The target, a HesB-like selenoprotein from Filifactor: MIRFSHSYVFIQSQGGNNMSIRMNKEAADALKELLTSKGIEATDIRVFVAGFSCSGPQFNLAIDPAKEGDYSVEIDGFTLRAEQKLIDEFGGFEIKHFSDGTNSGIYIEPDIKPQSSCSSCGGGCH

The starting binder, a 124-residue nanobody: QVQLQESGGGLVQTGGSLRLSCKASGRIDRFDAMAWSRQAPGKQREFVASIRTADGRTYYSGSVKGRFTVSRDNAKETVYLQMNDLKPEDSAVYYCAAVLNLGTTSSGPPLFYWGRGTQVTVSS

Residues are numbered sequentially along each chain, not by an antibody scheme. Nothing was measured; all structures and effects on binding were computed.

The site comprised target strands bearing Phe48, Asn60 to Ile63 and Ser104 to Ile108, a helix bearing Leu34 and Lys38, and adjoining loops. The nanobody engaged it mainly through its third complementarity-determining region, CDR3, where Leu102, Thr104 and Phe112 formed backbone hydrogen bonds with the strands. Binder Arg30 and Phe31, in CDR1, met target Lys38 and Ile40, and framework Trp114 lay against target Phe48 and Ala62. This design was the initial running best.

Round 1 changed binder Gly103 to Arg in CDR3, and the predicted effect was to weaken binding. The glycine had only grazed target Ser104 and Gly105, and the variant could not be placed reliably on the target. A long, charged side chain may have been hard to accommodate so near the strand. Gly103 was retained.

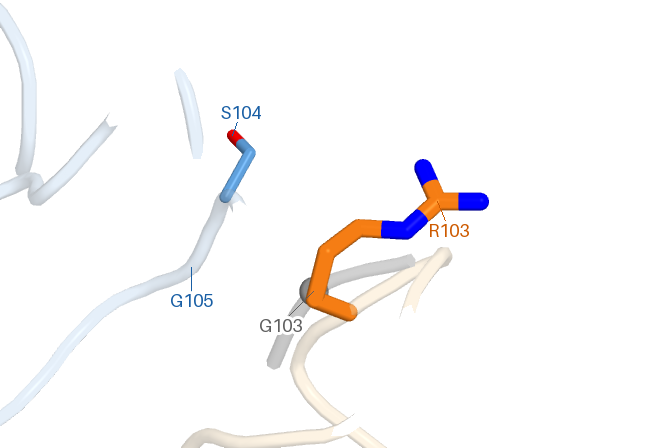
Binder Gly103 to Arg near target Ser104 and Gly105, with the old residue in gray, the new in orange and the target's in blue. In every panel, a dashed line is a polar contact in that particular model; some don't hold up in repeat predictions, and the text doesn't count them.

Round 2 took binder Leu102 to His; relative to the running best, modelled binding deteriorated sharply. The leucine had rested against target Leu61 and Ile106 while its backbone bonded to that of Ile106. No dependable complex emerged with histidine, whose polar ring was probably a poor partner for these aliphatic residues. The substitution was discarded.

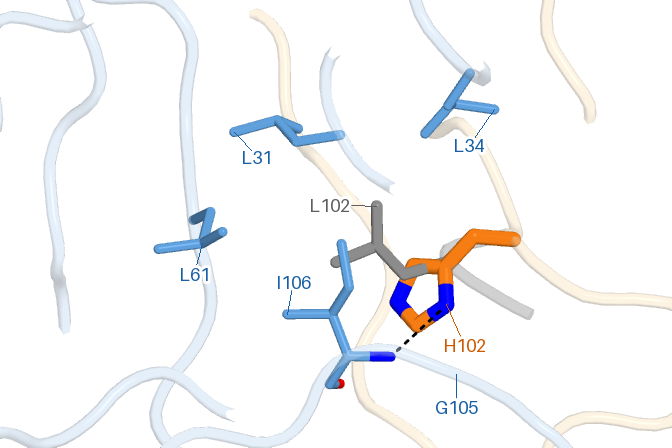
Binder Leu102 to His among target Leu31, Leu34, Leu61 and Ile106.

The round 3 variant, binder Leu100 to Ala with Pro109 to Trp, was predicted to be strongly affinity-lowering. Within CDR3, Leu100 had contacted target Leu34 and Lys38, and Pro109 had nestled against target Asn60, Ile106, Tyr107 and Ile108. The variant's binding geometry was uncertain. Lost helix packing or crowding by the indole could have been responsible, but the two were not separated, and neither substitution was kept.

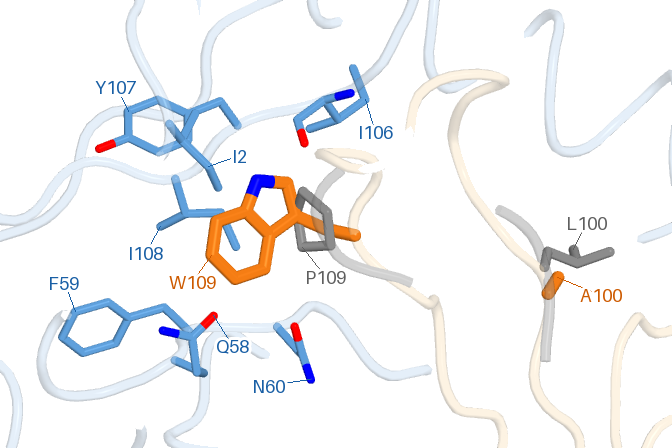
Binder Leu100 to Ala and Pro109 to Trp, with target Asn60, Ile106, Tyr107 and Ile108.

In round 4, modelling binder Thr104 to Asn suggested much better binding. The threonine had hydrogen-bonded to the backbone of target Ser104. Asparagine preserved that bonding, reached the backbone of target Thr102 and lay against target Asn103. Elsewhere, binder Gln1 and Tyr113 gained contact with target Ile40, and binder Val2 formed a backbone bond with target Gly39. An amide suits exposed loop backbone, although the gain need not have come from the local bond. This variant became the running best.

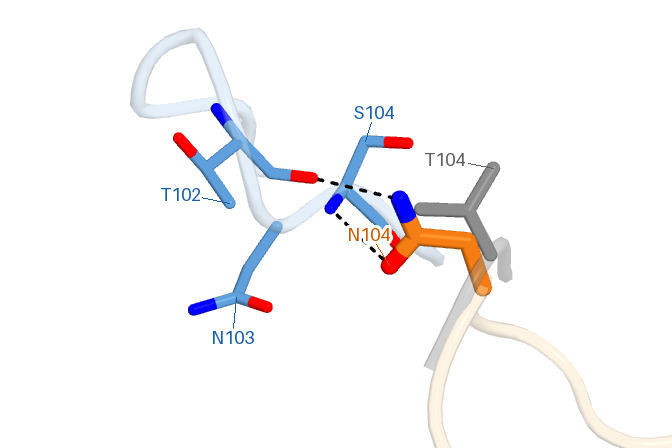
Binder Thr104 to Asn beside target Thr102, Asn103 and Ser104.

Changing binder Ser107 to Lys in round 5 left predicted binding essentially as it was. Neither residue made a lasting contact from this CDR3 position, so the added charge presumably found no partner. Binder Pro109 lost its contact with target Ile106 at no evident cost. Ser107 stayed.

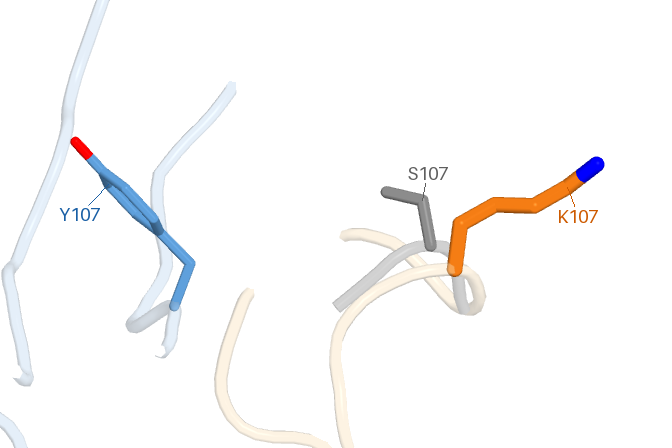
Binder Ser107 to Lys, with target Tyr107.

Round 6 converted binder Leu111 to Ile, and computed binding fell far below that of the running best. The leucine had occupied a hydrophobic patch formed by target Leu35, Leu61 and Ile63; its isomer yielded no trustworthy arrangement. Because the two are similarly hydrophobic, shape was the likely cause, as isoleucine branches closer to the backbone. Leu111 was retained.

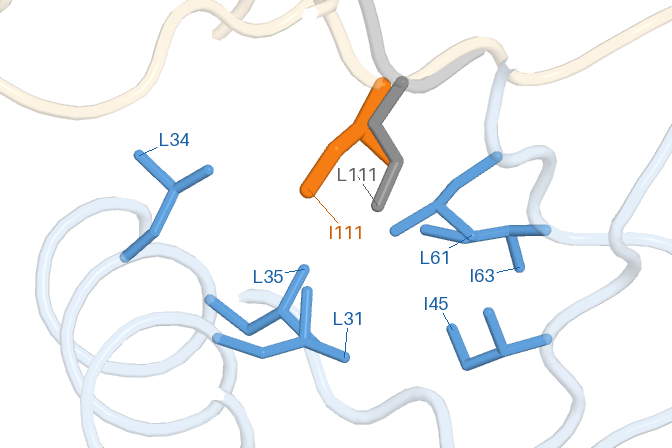
Binder Leu111 to Ile among target Leu34, Leu35, Leu61 and Ile63.

Binder Pro110 to Lys, in round 7, was predicted to be affinity-enhancing. The proline had touched target Asn60 and shared a backbone hydrogen bond with target Leu61. Lysine kept that bond and added one from its own backbone to Asn60. Binder Leu111 also gained contact with target Ala62, while binder Pro109 lost contact with target Ile106. Proline lacks a backbone NH, so supplying one may have mattered more than the charge. The substitution joined Asn104 in the running best.

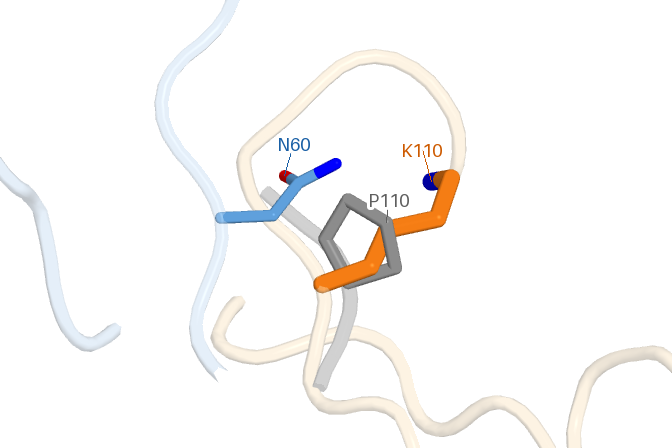
Binder Pro110 to Lys beside target Asn60.

Round 8 paired binder Leu100 to Tyr with Leu102 to Gly, and the calculation pointed to poorer binding. Tyrosine contacted target Lys38 and Ile40 in place of Leu34 and Lys38. Glycine kept the backbone bond to target Ile106 but gave up the packing against it and target Leu61. The nanobody shifted, its Leu111 trading target Leu35 for Leu34 and its Pro109 and Lys110 settling against target Ile106 and Asn60. Lost hydrophobic contact was a plausible cause, though neither substitution could be blamed alone. Both were dropped.

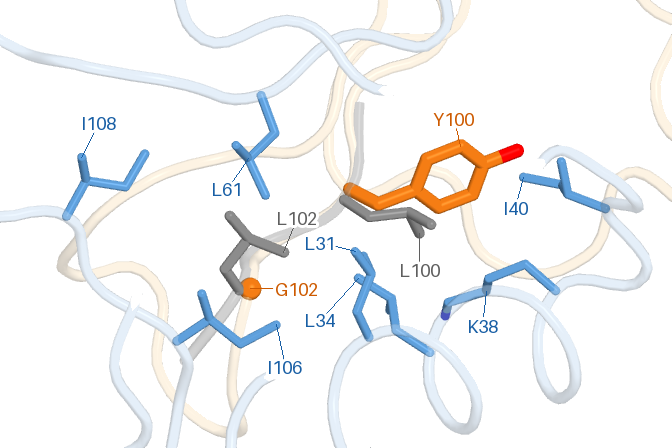
Binder Leu100 to Tyr and Leu102 to Gly, with target Leu34, Lys38, Ile40, Leu61 and Ile106.

In round 9, binder Asn104 to Arg did little to predicted binding. Arginine merely brushed target Asn103 and Ser104, forfeiting the hydrogen bonds to target Thr102 and Ser104, and binder Leu111 drew away from target Ala62. The contacts did not explain why these losses were tolerated. Asn104 remained.

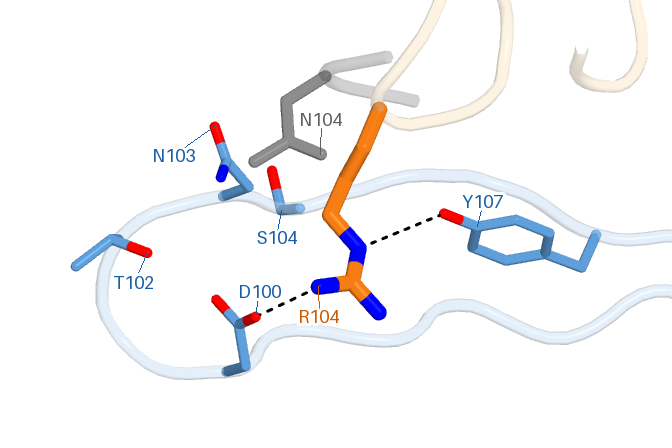
Binder Asn104 to Arg near target Asp100, Thr102, Asn103 and Ser104.

Round 10 combined binder Gly103 to Ser with Phe112 to Glu; against the running best, modelled binding improved. Serine reached target Tyr107, which glycine had not. Phe112 had lain against target Phe48, Asn60 and Ala62. Glutamate lost the Ala62 contact but still met Phe48, hydrogen-bonded to Asn60 and preserved the backbone bonds to target Leu61 and Ile63. Its methylenes and carboxylate plausibly suited this partly aromatic, partly polar surface. Binder Thr105, Lys110 and Trp114 also gained packing against target Asn103, Asn60 and Phe48, respectively. The credit could not be divided, and both substitutions were carried forward.

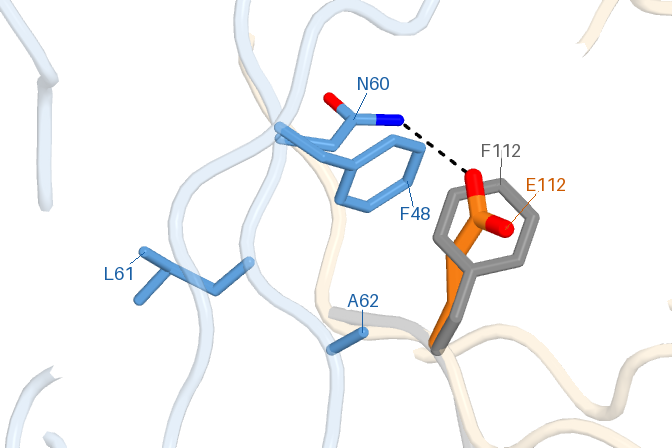
Binder Phe112 to Glu beside target Phe48, Asn60, Leu61 and Ala62.

Binder Ser103 to Asn, in round 11, was computed to be affinity-preserving. Asparagine exchanged the contact with target Tyr107 for one with target Gly105 and a hydrogen bond to the backbone of target Ile106. Binder Pro109 also parted from target Tyr107. Gains and losses apparently balanced, and Ser103 was kept.

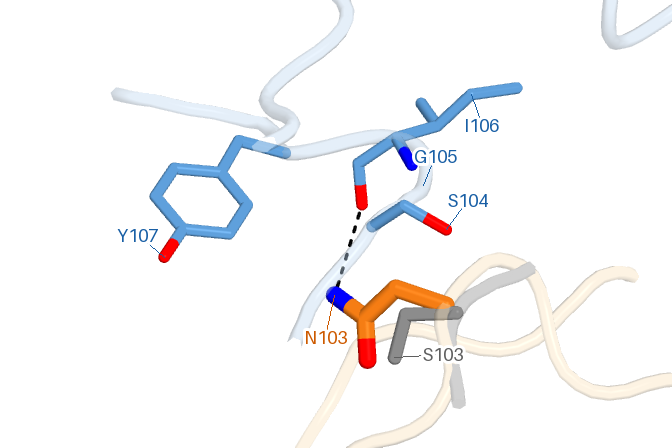
Binder Ser103 to Asn along target Ser104, Gly105, Ile106 and Tyr107.

Modelling binder Ser103 to Thr in round 12 suggested much the same binding. Threonine maintained the contact with target Tyr107 and added target Gly105, while binder Thr105 lost touch with target Asn103. There seemed to be room for a methyl group but no reward for it, so the running best stood.

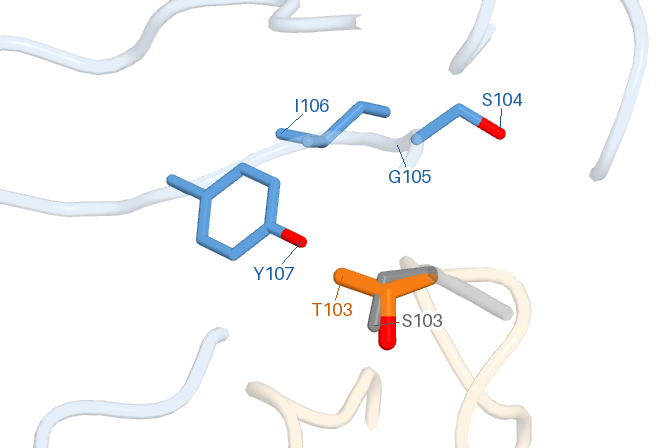
Binder Ser103 to Thr along target Ser104, Gly105, Ile106 and Tyr107.

Round 13 shortened binder Asn104 to Ser, which left expected binding about level. The serine still bonded to the backbone of target Ser104 but no longer engaged target Thr102 or Asn103. As in round 9, those contacts appeared dispensable. Asn104 was retained.

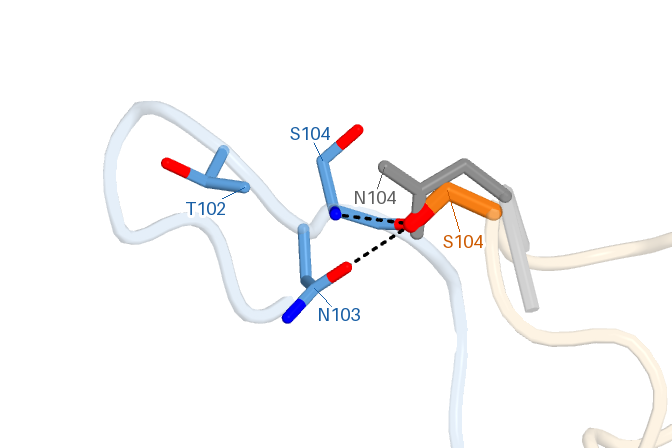
Binder Asn104 to Ser beside target Thr102, Asn103 and Ser104.

Round 14 introduced binder Asn104 to Thr with Lys110 to Gln, and predicted binding persisted largely unchanged. Threonine hydrogen-bonded to target Asn103 and Ser104 but not Thr102, while binder Thr105 moved from target Asn103 to Tyr107. Glutamine lost lysine's packing against target Asn60 yet kept the backbone bonds to it and target Leu61, consistent with a main-chain role. The contacts left unexplained why restoring threonine did not undo the large gain of round 4, although the surrounding sequence now differed. Neither substitution was adopted.

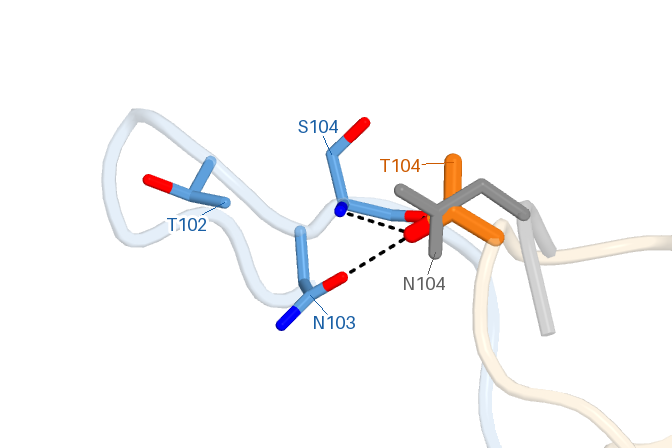
Binder Asn104 to Thr beside target Thr102, Asn103 and Ser104.

The round 15 variant, binder Ser107 to His, was predicted to be neutral for affinity. Serine had only skimmed target Gln58, and histidine made no persistent contact, again suggesting a position peripheral to the interface. Ser107 stayed.

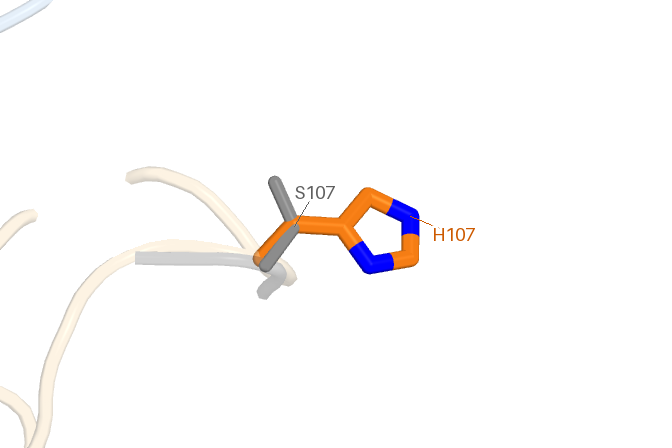
Binder Ser107 to His, with no target residue near enough to be drawn.

The best design overall was that of round 10, carrying Gly103 to Ser, Thr104 to Asn, Pro110 to Lys and Phe112 to Glu. Its interface was modelled with confidence, and its predicted binding was far better than that of the starting nanobody.

The final sequence: QVQLQESGGGLVQTGGSLRLSCKASGRIDRFDAMAWSRQAPGKQREFVASIRTADGRTYYSGSVKGRFTVSRDNAKETVYLQMNDLKPEDSAVYYCAAVLNLSNTSSGPKLEYWGRGTQVTVSS

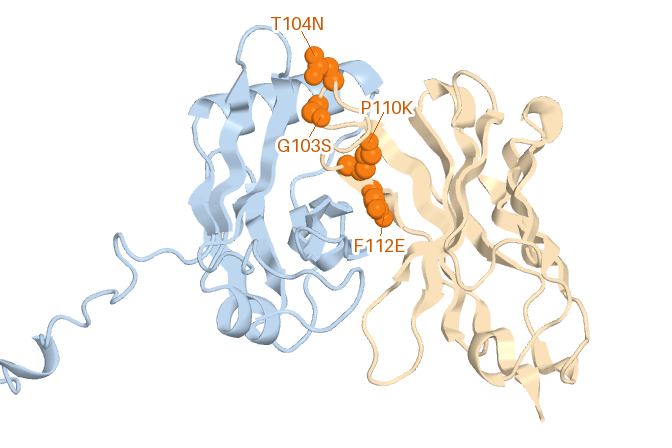
The final complex, with the target in pale blue, the binder in pale orange and the substituted side chains as orange spheres.

For this target, the predictions favored a CDR3 that paired its backbone with target Leu61, Ile63, Ser104 and Ile106 and set leucines against the neighboring hydrophobic surface. Binder Leu102 and Leu111 were the clearest requirements; Leu100 contacted the helix but was never changed alone. Binder Arg30, Phe31, Pro109, Tyr113 and Trp114 supplied further contacts whose individual worth was untested.

Around that core, the predictions favored a binder residue with a backbone NH at 110, such as lysine or glutamine, and a compact polar residue at 103 together with glutamate at 112. Asparagine at 104 brought a large computed gain, although later designs tolerated other polar residues there, and position 107 was indifferent to the changes tried. The predictions argued against histidine at 102, arginine at 103 and isoleucine at 111, and against replacing Leu100 while also removing the side chain at 102 or placing tryptophan at 109.